The target is PilZ from Pseudomonas, annotated as a type IV pilus assembly protein, and the sequence used may be just one domain of it.

Target sequence: MFTERRIERHQLPCYLKVFNRYTGQPIGFLGNVDEEGLMLISNLPLLVGPDFELQIKLPDQVINLTAACLWCHEDVTPGHYDSGFQLLHANVEYEHLVCALRDYFSFPMNESA

The starting binder is an antibody Fv: VH: QVQLVQSGAEVKKPGSSVKVSCKASGGTSKNDWLSWVRQAPGQGLEWMGWIIPHYGTTNYAQKFQGRVIITADESSNTAYMELNSLKSEDTAVYYCAKTRIILADTPDLPATRVLDIWGQGTMVTVSS VL: DIVLTQTPLSLPVSLGDQASISCRSSQSVVGSRGNTVVHWYLQKPGQSPKLLIYKTSNRFSGVPDRFSGSGSGTDFTLKISRVEAEDLGVYFCSQSDPFNRATFGAGTKLELK

In silico complex, binder last:
Amino acid sequence: MFTERRIERHQLPCYLKVFNRYTGQPIGFLGNVDEEGLMLISNLPLLVGPDFELQIKLPDQVINLTAACLWCHEDVTPGHYDSGFQLLHANVEYEHLVCALRDYFSFPMNESA
Amino acid sequence: QVQLVQSGAEVKKPGSSVKVSCKASGGTSKNDWLSWVRQAPGQGLEWMGWIIPHYGTTNYAQKFQGRVIITADESSNTAYMELNSLKSEDTAVYYCAKTRIILADTPDLPATRVLDIWGQGTMVTVSS
Amino acid sequence: DIVLTQTPLSLPVSLGDQASISCRSSQSVVGSRGNTVVHWYLQKPGQSPKLLIYKTSNRFSGVPDRFSGSGSGTDFTLKISRVEAEDLGVYFCSQSDPFNRATFGAGTKLELK
């Protein structure tokens, strides 16, 4: 779990694309992420209710996860949607991603000065 | 331990509405789902809808779409089911039930959901 | 829509008998893996339903080991090895659809001869 700092969606490196694991269709991009859940950003509304089998592709590994879509609403920018997911199955690769993103953004700039 | 306590029995006229409450006591989670299920006299169980109280998101059975409104007040740990335009065939016991997510043993298998804690039921009688 | 067909609808027994109740789903669960499950509930006279078996074969907390569940695909079975008086009531099988909406079978009434 990210303890006290939420990763801003615009700060995620490489705009990680998220796919439906079985159809192969792109769903959107990873926004916020932590040990309990994730947020996706998409150009189409997502259905609230289904469990999603999701895939995040990294250069050297593929992260598979299952998450329930809890909410979906249109962003202030028309045609853009934010959706929140509860993580149902968290594997170690996902936990490594969350830790890596936390370490990237938690590195203190003031302390290095 | 979670317990679900529902409001008391009601007698209603056709064309009116009923609002049944369901209060959770004990530990609750922001991601808890709550379902409403009814049972007409001598008949089986009929799922009506679910709500995720923390987010207010709902899903209704097609049969009830447009007549049922499920809401929640998180500050009081109480959910509500309102059924409008009542007909005699809506005479039933109405249950609320907490949805428990059962995770798969591996990430390749789907999760599933069960109704693990049920309220005591609320009899709603619709008669002239 | 999923339709669950239970057989028999009424099962007269003597105490100590073995009982077997079937539940057939009209279709396999959506998804490519065929990992369908059913849940069983018991409603004793004048009471709310209570969860008995989840994920086809797992006994819920406090459920005696004389209850067992099995099945796969579209065919599922609940067995009671030695019926006791407290086991009388109506048994419902249940599945969730892809939107996590529950569907129930019509019920099987387990009653004394």

Numbering runs sequentially along each chain rather than by an antibody scheme. Binder residues are marked VH or VL, and all others belong to the target.

The site is largely made of strands. It offers a hydrophobic surface at L70, W71 and L88, an exposed stretch from L47 to P50, and the acids D51 and E53. Every structure and outcome here is a model's prediction, and none has been measured.

## Step 1: VH D108S

Q: VH D108, in CDR-H3, has no stable contact with the target. After D108S, is the binder predicted to bind more or less avidly?

A: Less avidly, it seems, and the variant cannot be placed reliably. The contacts offer no explanation, though the lost negative charge may matter. The aspartate stays.

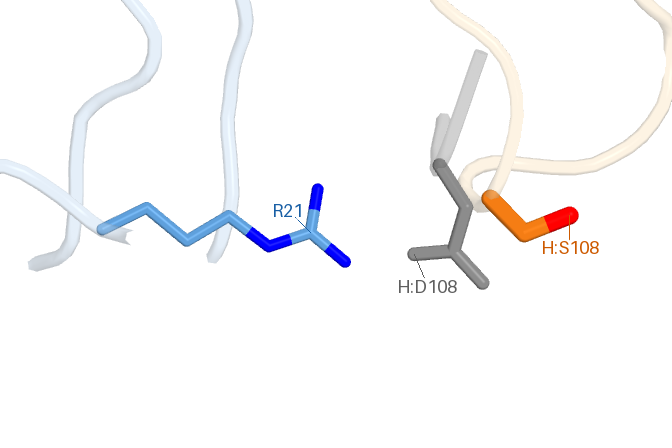
VH D108S near target R21, with the old side chain gray, the new one orange and target residues blue. Each close-up shows one of several predicted models, with close polar atoms joined by dashes; the text goes by what most predictions agree on, which may be fewer bonds.

## Step 2: VL N100Q

Q: VL N100, in CDR-L3, hydrogen bonds to D51 and the backbone of G49. Is N100Q a predicted improvement over the best design so far?

A: Yes, an improvement, and it is carried forward. Glutamine keeps the bond to G49 and gives up the one to D51. Its extra methylene may let the amide meet the backbone at a better angle.

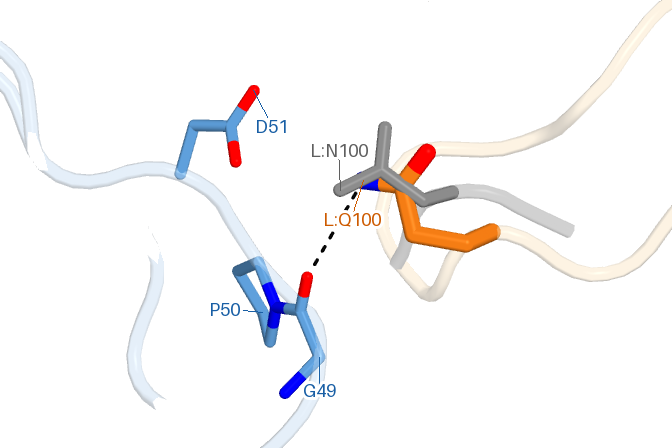
VL N100Q with target G49, P50 and D51.

## Step 3: VH N31V and I101V

Q: VH N31, in CDR-H1, rests against L70 and Q86, and VH I101, in CDR-H3, against L88. Is changing both to valine a predicted gain, loss or neutral for binding?

A: A large loss, with no dependable pose. One substitution removes a polar amide beside Q86, and the other shortens a hydrophobic side chain at L88. Either or both could be responsible, and neither is kept.

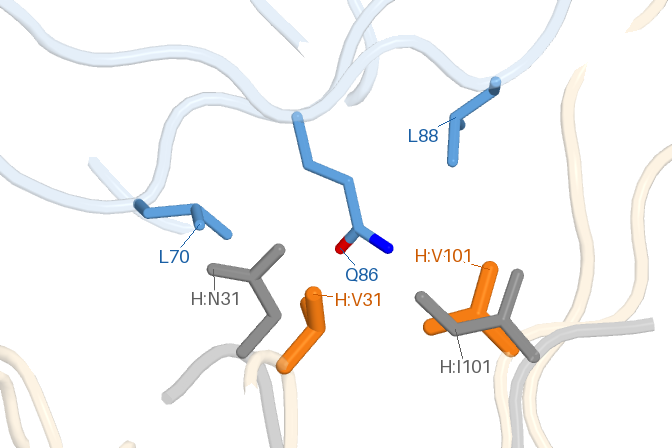
VH N31V and I101V laid onto the earlier pose, with target L70, Q86 and L88.

## Step 4: VH D105K

Q: VH D105, in CDR-H3, makes no lasting target contact. Claim: D105K is a better predicted binder than the best design so far. Agree or disagree?

A: Disagree; it is predicted to bind worse and is dropped. Lysine finds no steady partner either, so contacts do not account for the result. Reversing the charge might disturb the loop's shape or its longer-range electrostatics.

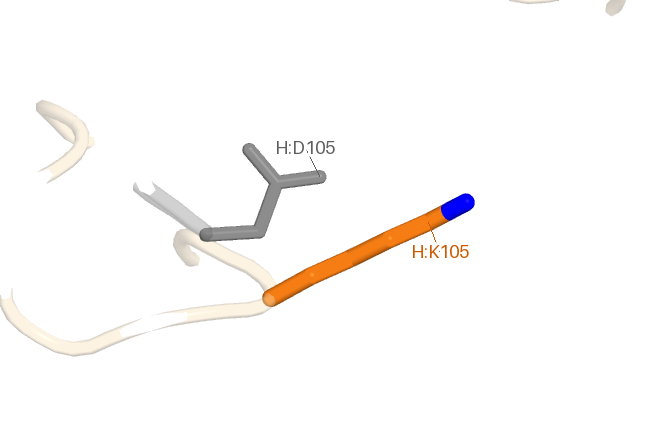
VH D105K, with no target residue close enough to draw.

## Step 5: VH W50Y and T57A

Q: In CDR-H2, VH W50 lies against V48 and G49, while VH T57 touches V48 and W71 and hydrogen bonds to the L70 backbone. Which is predicted to bind more tightly, the W50Y/T57A variant or the best design so far?

A: The best design so far, by a wide margin. The variant has no trustworthy pose. Tyrosine offers a smaller ring to cover G49, and alanine has no hydroxyl for the backbone bond, but the two effects cannot be separated.

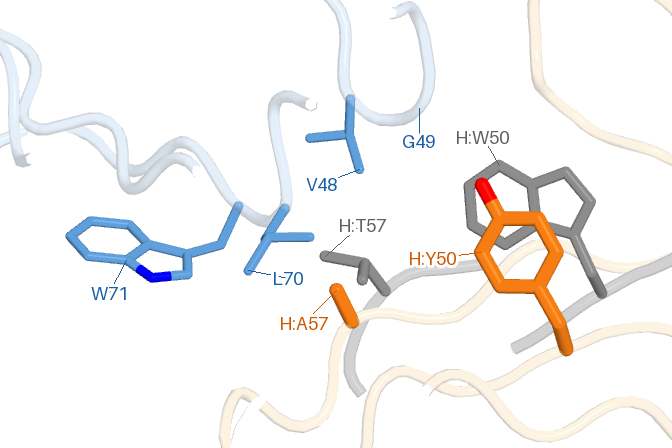
VH W50Y and T57A with target V48, G49, L70 and W71.

## Step 6: VH L103P

Q: VH L103, in CDR-H3, leans on L88. After L103P, is binding expected to be more or less avid?

A: Less avid, it seems, and the pose becomes uncertain. Proline has less reach than leucine and restricts the backbone, so it may both uncover L88 and bend the loop. The leucine stays.

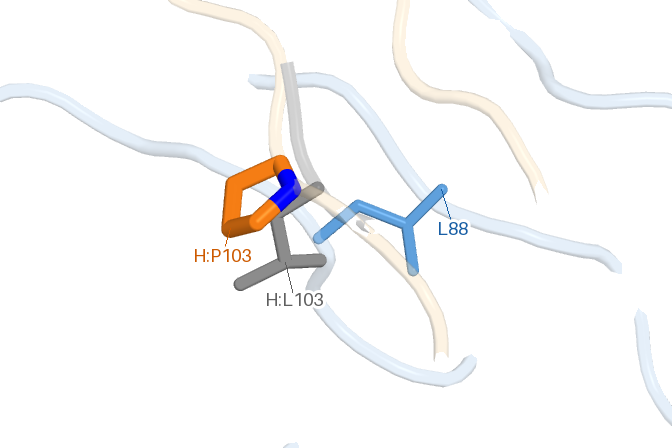
VH L103P beside target L88.

## Step 7: VH I52Q and VL F99R

Q: VH I52, in CDR-H2, contacts L70, and VL F99, in CDR-L3, sits against L47 and P50. Does I52Q with F99R improve predicted binding over the best design so far?

A: No, it is a long step backward, and no clear pose emerges. Both substitutions put polar groups against nonpolar surface, where they would probably shed water without finding a partner. Their separate costs are unknown, and both are discarded.

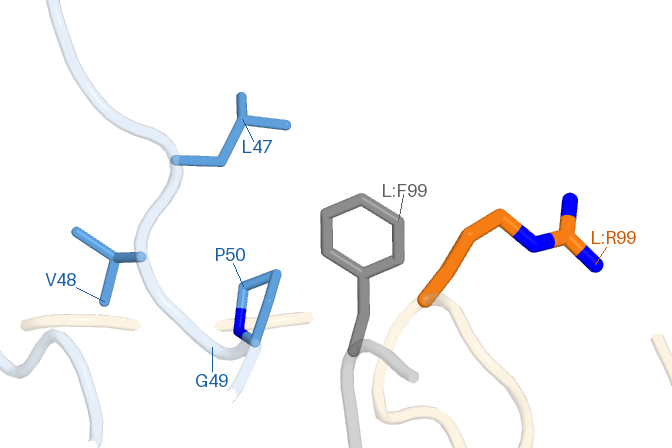
VL F99R laid onto the earlier pose, with target L47, V48, G49 and P50.

## Step 8: VH Y55F and R113M

Q: VH Y55, in CDR-H2, covers L70 and W71, and VH R113, in CDR-H3, forms a salt bridge with D51. Would you label Y55F with R113M a predicted gain, loss or neutral?

A: A large loss, and the variant cannot be positioned with confidence. Phenylalanine keeps the ring and loses only a hydroxyl, whereas methionine cannot form a salt bridge. That makes R113M the likelier cause, though this pair cannot prove it. Neither is kept.

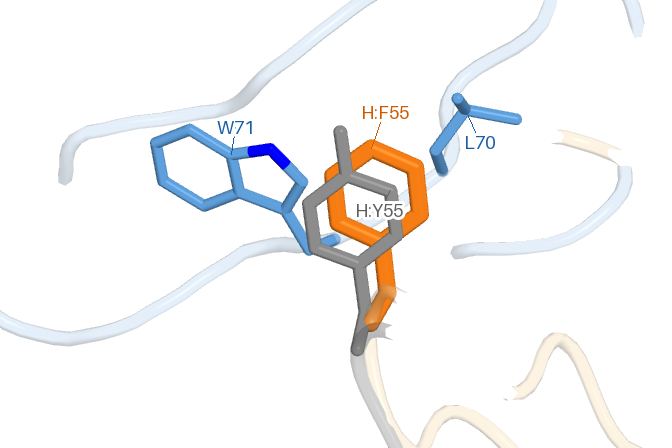
VH Y55F laid onto the earlier pose, with target L70 and W71.

## Step 9: VH T57I

Q: VH T57 touches V48 and W71 and bonds to the L70 backbone. Claim: T57I is a better predicted binder than the best design so far. Agree or disagree?

A: Disagree; it is predicted to bind far worse, with no reliable pose, and is dropped. Isoleucine is branched like threonine, but is larger and lacks the hydroxyl. Despite the hydrophobic neighbours, this spot probably needs a small hydrogen-bonding group, which would also fit the result with alanine.

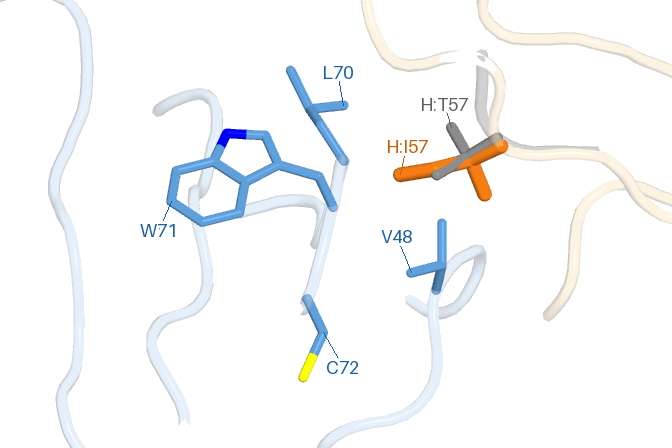
VH T57I laid onto the earlier pose, with target V48, L70, W71 and C72.

## Step 10: VL R33Y

Q: VL R33, in CDR-L1, forms a salt bridge with E53 and both touches and hydrogen bonds to Y22, while lying near the like-charged R21. Which should bind more tightly in the model, R33Y or the best design so far?

A: The best design so far, by a lot, and the variant has no settled pose. Tyrosine would remove any repulsion from R21, but it cannot pair charges with E53. The salt bridge appears to be worth more.

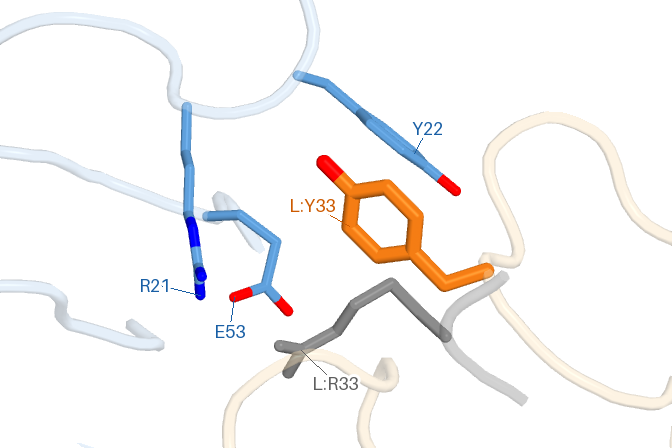
VL R33Y with target R21, Y22 and E53.

## Step 11: VH I101W

Q: VH I101 rests against L88. After I101W, is the binder predicted to hold the target more or less avidly?

A: Much less avidly, it seems, and its placement is unresolved. Tryptophan is hydrophobic too, but its broad, rigid ring may not fit the space beside L88. Shape probably counts here as much as hydrophobicity, and the isoleucine stays.

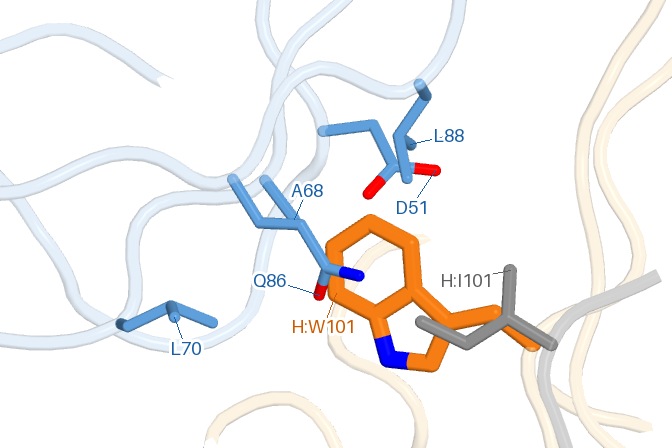
VH I101W laid onto the earlier pose, with target D51, A68, L70, Q86 and L88.

## Step 12: VH I101F and VL R33E

Q: VH I101 contacts L88, and VL R33 engages Y22 and E53 close to R21. Is I101F with R33E a predicted improvement over the best design so far?

A: No, it is a major step backward, without a credible pose. Phenylalanine may crowd L88, and glutamate would face E53 with a like charge, whatever it might gain from R21. Both readings agree with the single substitutions at these positions, but the blame cannot be divided. Both are dropped.

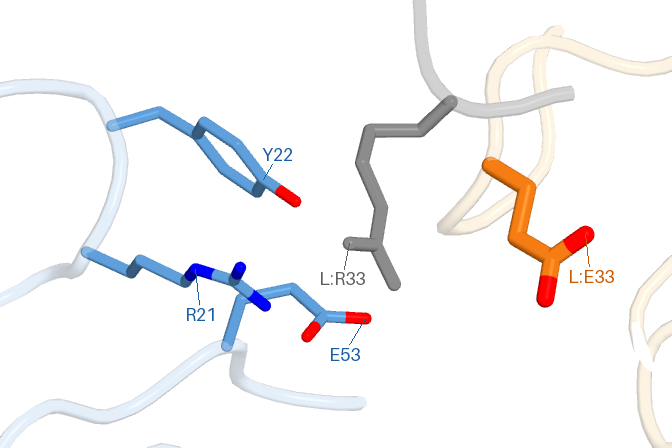
VL R33E laid onto the earlier pose, with target R21, Y22 and E53.

## Step 13: VH R113Y

Q: VH R113 pairs with D51. Is R113Y a gain, a loss or neutral for predicted binding?

A: A large loss, and the model cannot place the variant firmly. This time the position changes alone, so the arginine itself matters to the prediction. Tyrosine, like methionine, is uncharged, which points to the D51 salt bridge as the likely reason. The arginine stays.

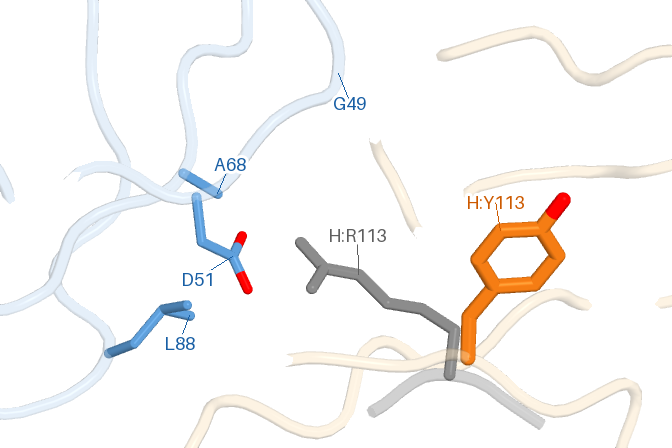
VH R113Y laid onto the earlier pose, with target G49, D51, A68 and L88.

## Step 14: VH T57S and T106S

Q: VH T57 bonds to the L70 backbone and touches V48 and W71, while VH T106, in CDR-H3, has no consistent target contact. Claim: changing both to serine gives a better predicted binder than the best design so far. Agree or disagree?

A: Agree, it is predicted to bind better, and both are carried forward. VH S57 keeps the backbone bond while losing the contacts with V48 and W71, and VH S106 still has no regular partner. Elsewhere, VH D108 gains a salt bridge with R21, perhaps because CDR-H3 settles differently.

Neither substitution can take sole credit. Still, alanine, isoleucine and serine together suggest that the hydroxyl at VH 57 matters more than the methyl. The new bridge also hints at why D108S fared worse.

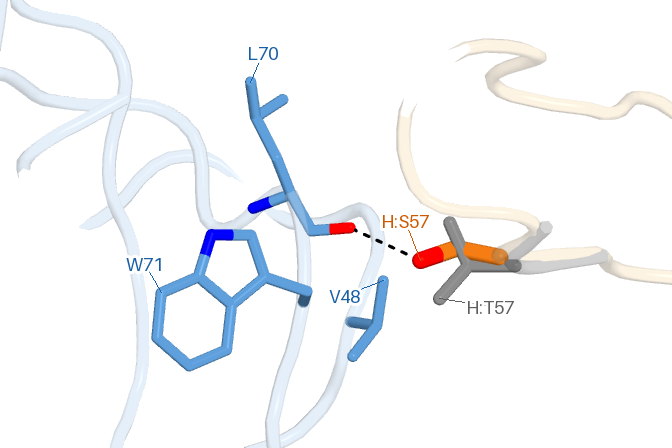
VH T57S with target V48, L70 and W71.

## Step 15: VH N31P and R113S

Q: VH N31 lies against L70 and Q86, and VH R113 bridges to D51. Which is expected to bind more tightly, N31P with R113S or the best design so far?

A: The best design so far, by a long way; the variant's pose is indeterminate. Serine cannot replace the charge facing D51, which could be enough to explain the drop. Proline may also distort CDR-H1, but VH N31 has not been changed alone.

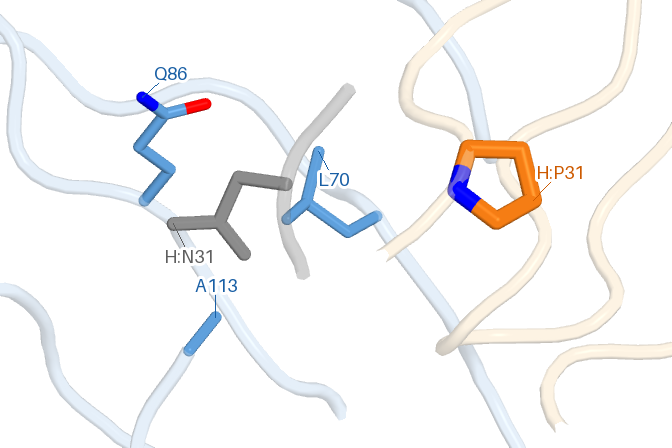
VH N31P laid onto the earlier pose, with target L70, Q86 and A113.

## Step 16: VL P98E

Q: VL P98, in CDR-L3, only grazes G49 and P50. After P98E, is predicted binding more or less avid?

A: More avid, it seems, and the substitution is carried forward. Glutamate just brushes G49, P50 and now D51. These faint contacts do not explain the gain, especially with one acid near another. Removing proline may let the loop relax, but that is a guess.

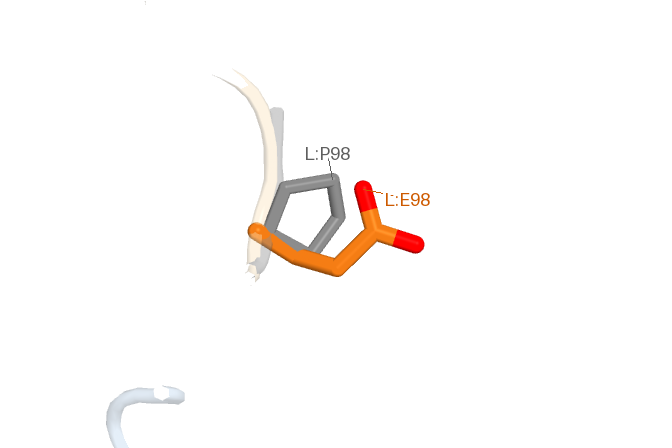
VL P98E, with no target residue close enough to draw.

## Step 17: VH P107V

Q: VH P107, in CDR-H3, sits against H89. Is P107V a predicted improvement over the best design so far?

A: No, it is on par, so the proline stays. Valine touches N64, L65 and H89 and makes backbone hydrogen bonds with R21 and T66. The added contacts may be offset by a more flexible loop, which costs more to hold in place.

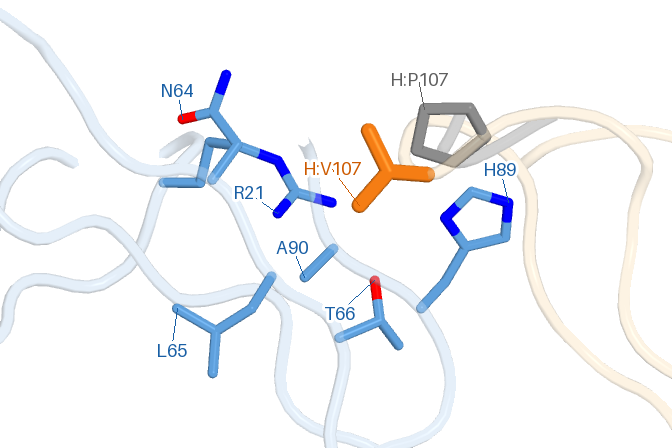
VH P107V with target R21, N64, L65, T66, H89 and A90.

## The final design

The best design overall carries VH T57S and T106S with VL P98E and N100Q. It is predicted to bind far better than the starting design, and its modelled interface is moderately confident.

Final sequence: VH: QVQLVQSGAEVKKPGSSVKVSCKASGGTSKNDWLSWVRQAPGQGLEWMGWIIPHYGSTNYAQKFQGRVIITADESSNTAYMELNSLKSEDTAVYYCAKTRIILADSPDLPATRVLDIWGQGTMVTVSS VL: DIVLTQTPLSLPVSLGDQASISCRSSQSVVGSRGNTVVHWYLQKPGQSPKLLIYKTSNRFSGVPDRFSGSGSGTDFTLKISRVEAEDLGVYFCSQSDEFQRATFGAGTKLELK

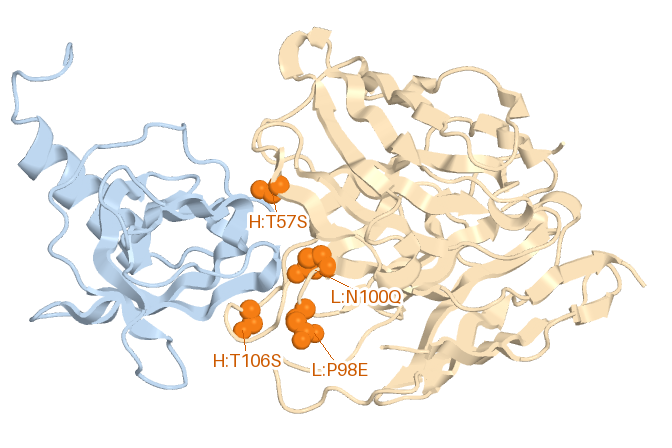
The final complex, with the target pale blue, the binder pale orange and the side chains that differ from the start as orange spheres.

## What this target wants

The predictions favor a closely fitted hydrophobic core. VH W33, W50, I52 and Y55 cover V48, G49, L70 and W71, with VH N31 alongside at L70 and Q86, and VL F99 covers L47 and P50. These positions were changed only in pairs, or in the case of VH W33 not at all, so their individual weights are uncertain. At L88, the predictions favor the aliphatic VH I101 and L103.

Around that core, they favor complementary charges: VH R113 for D51, VL R33 for E53 and VH D108 for R21. The exposed target backbone is best met by a small hydroxyl side chain at VH 57 for L70 and by glutamine at VL 100 for G49. Glutamate is favored over proline at VL 98 for unclear reasons, and VH 107 accepts proline or valine.

They argue against replacing either arginine, removing the acids at VH 105 or 108, or putting a large aromatic at VH 101, proline at VH 103 or a nonpolar side chain at VH 57.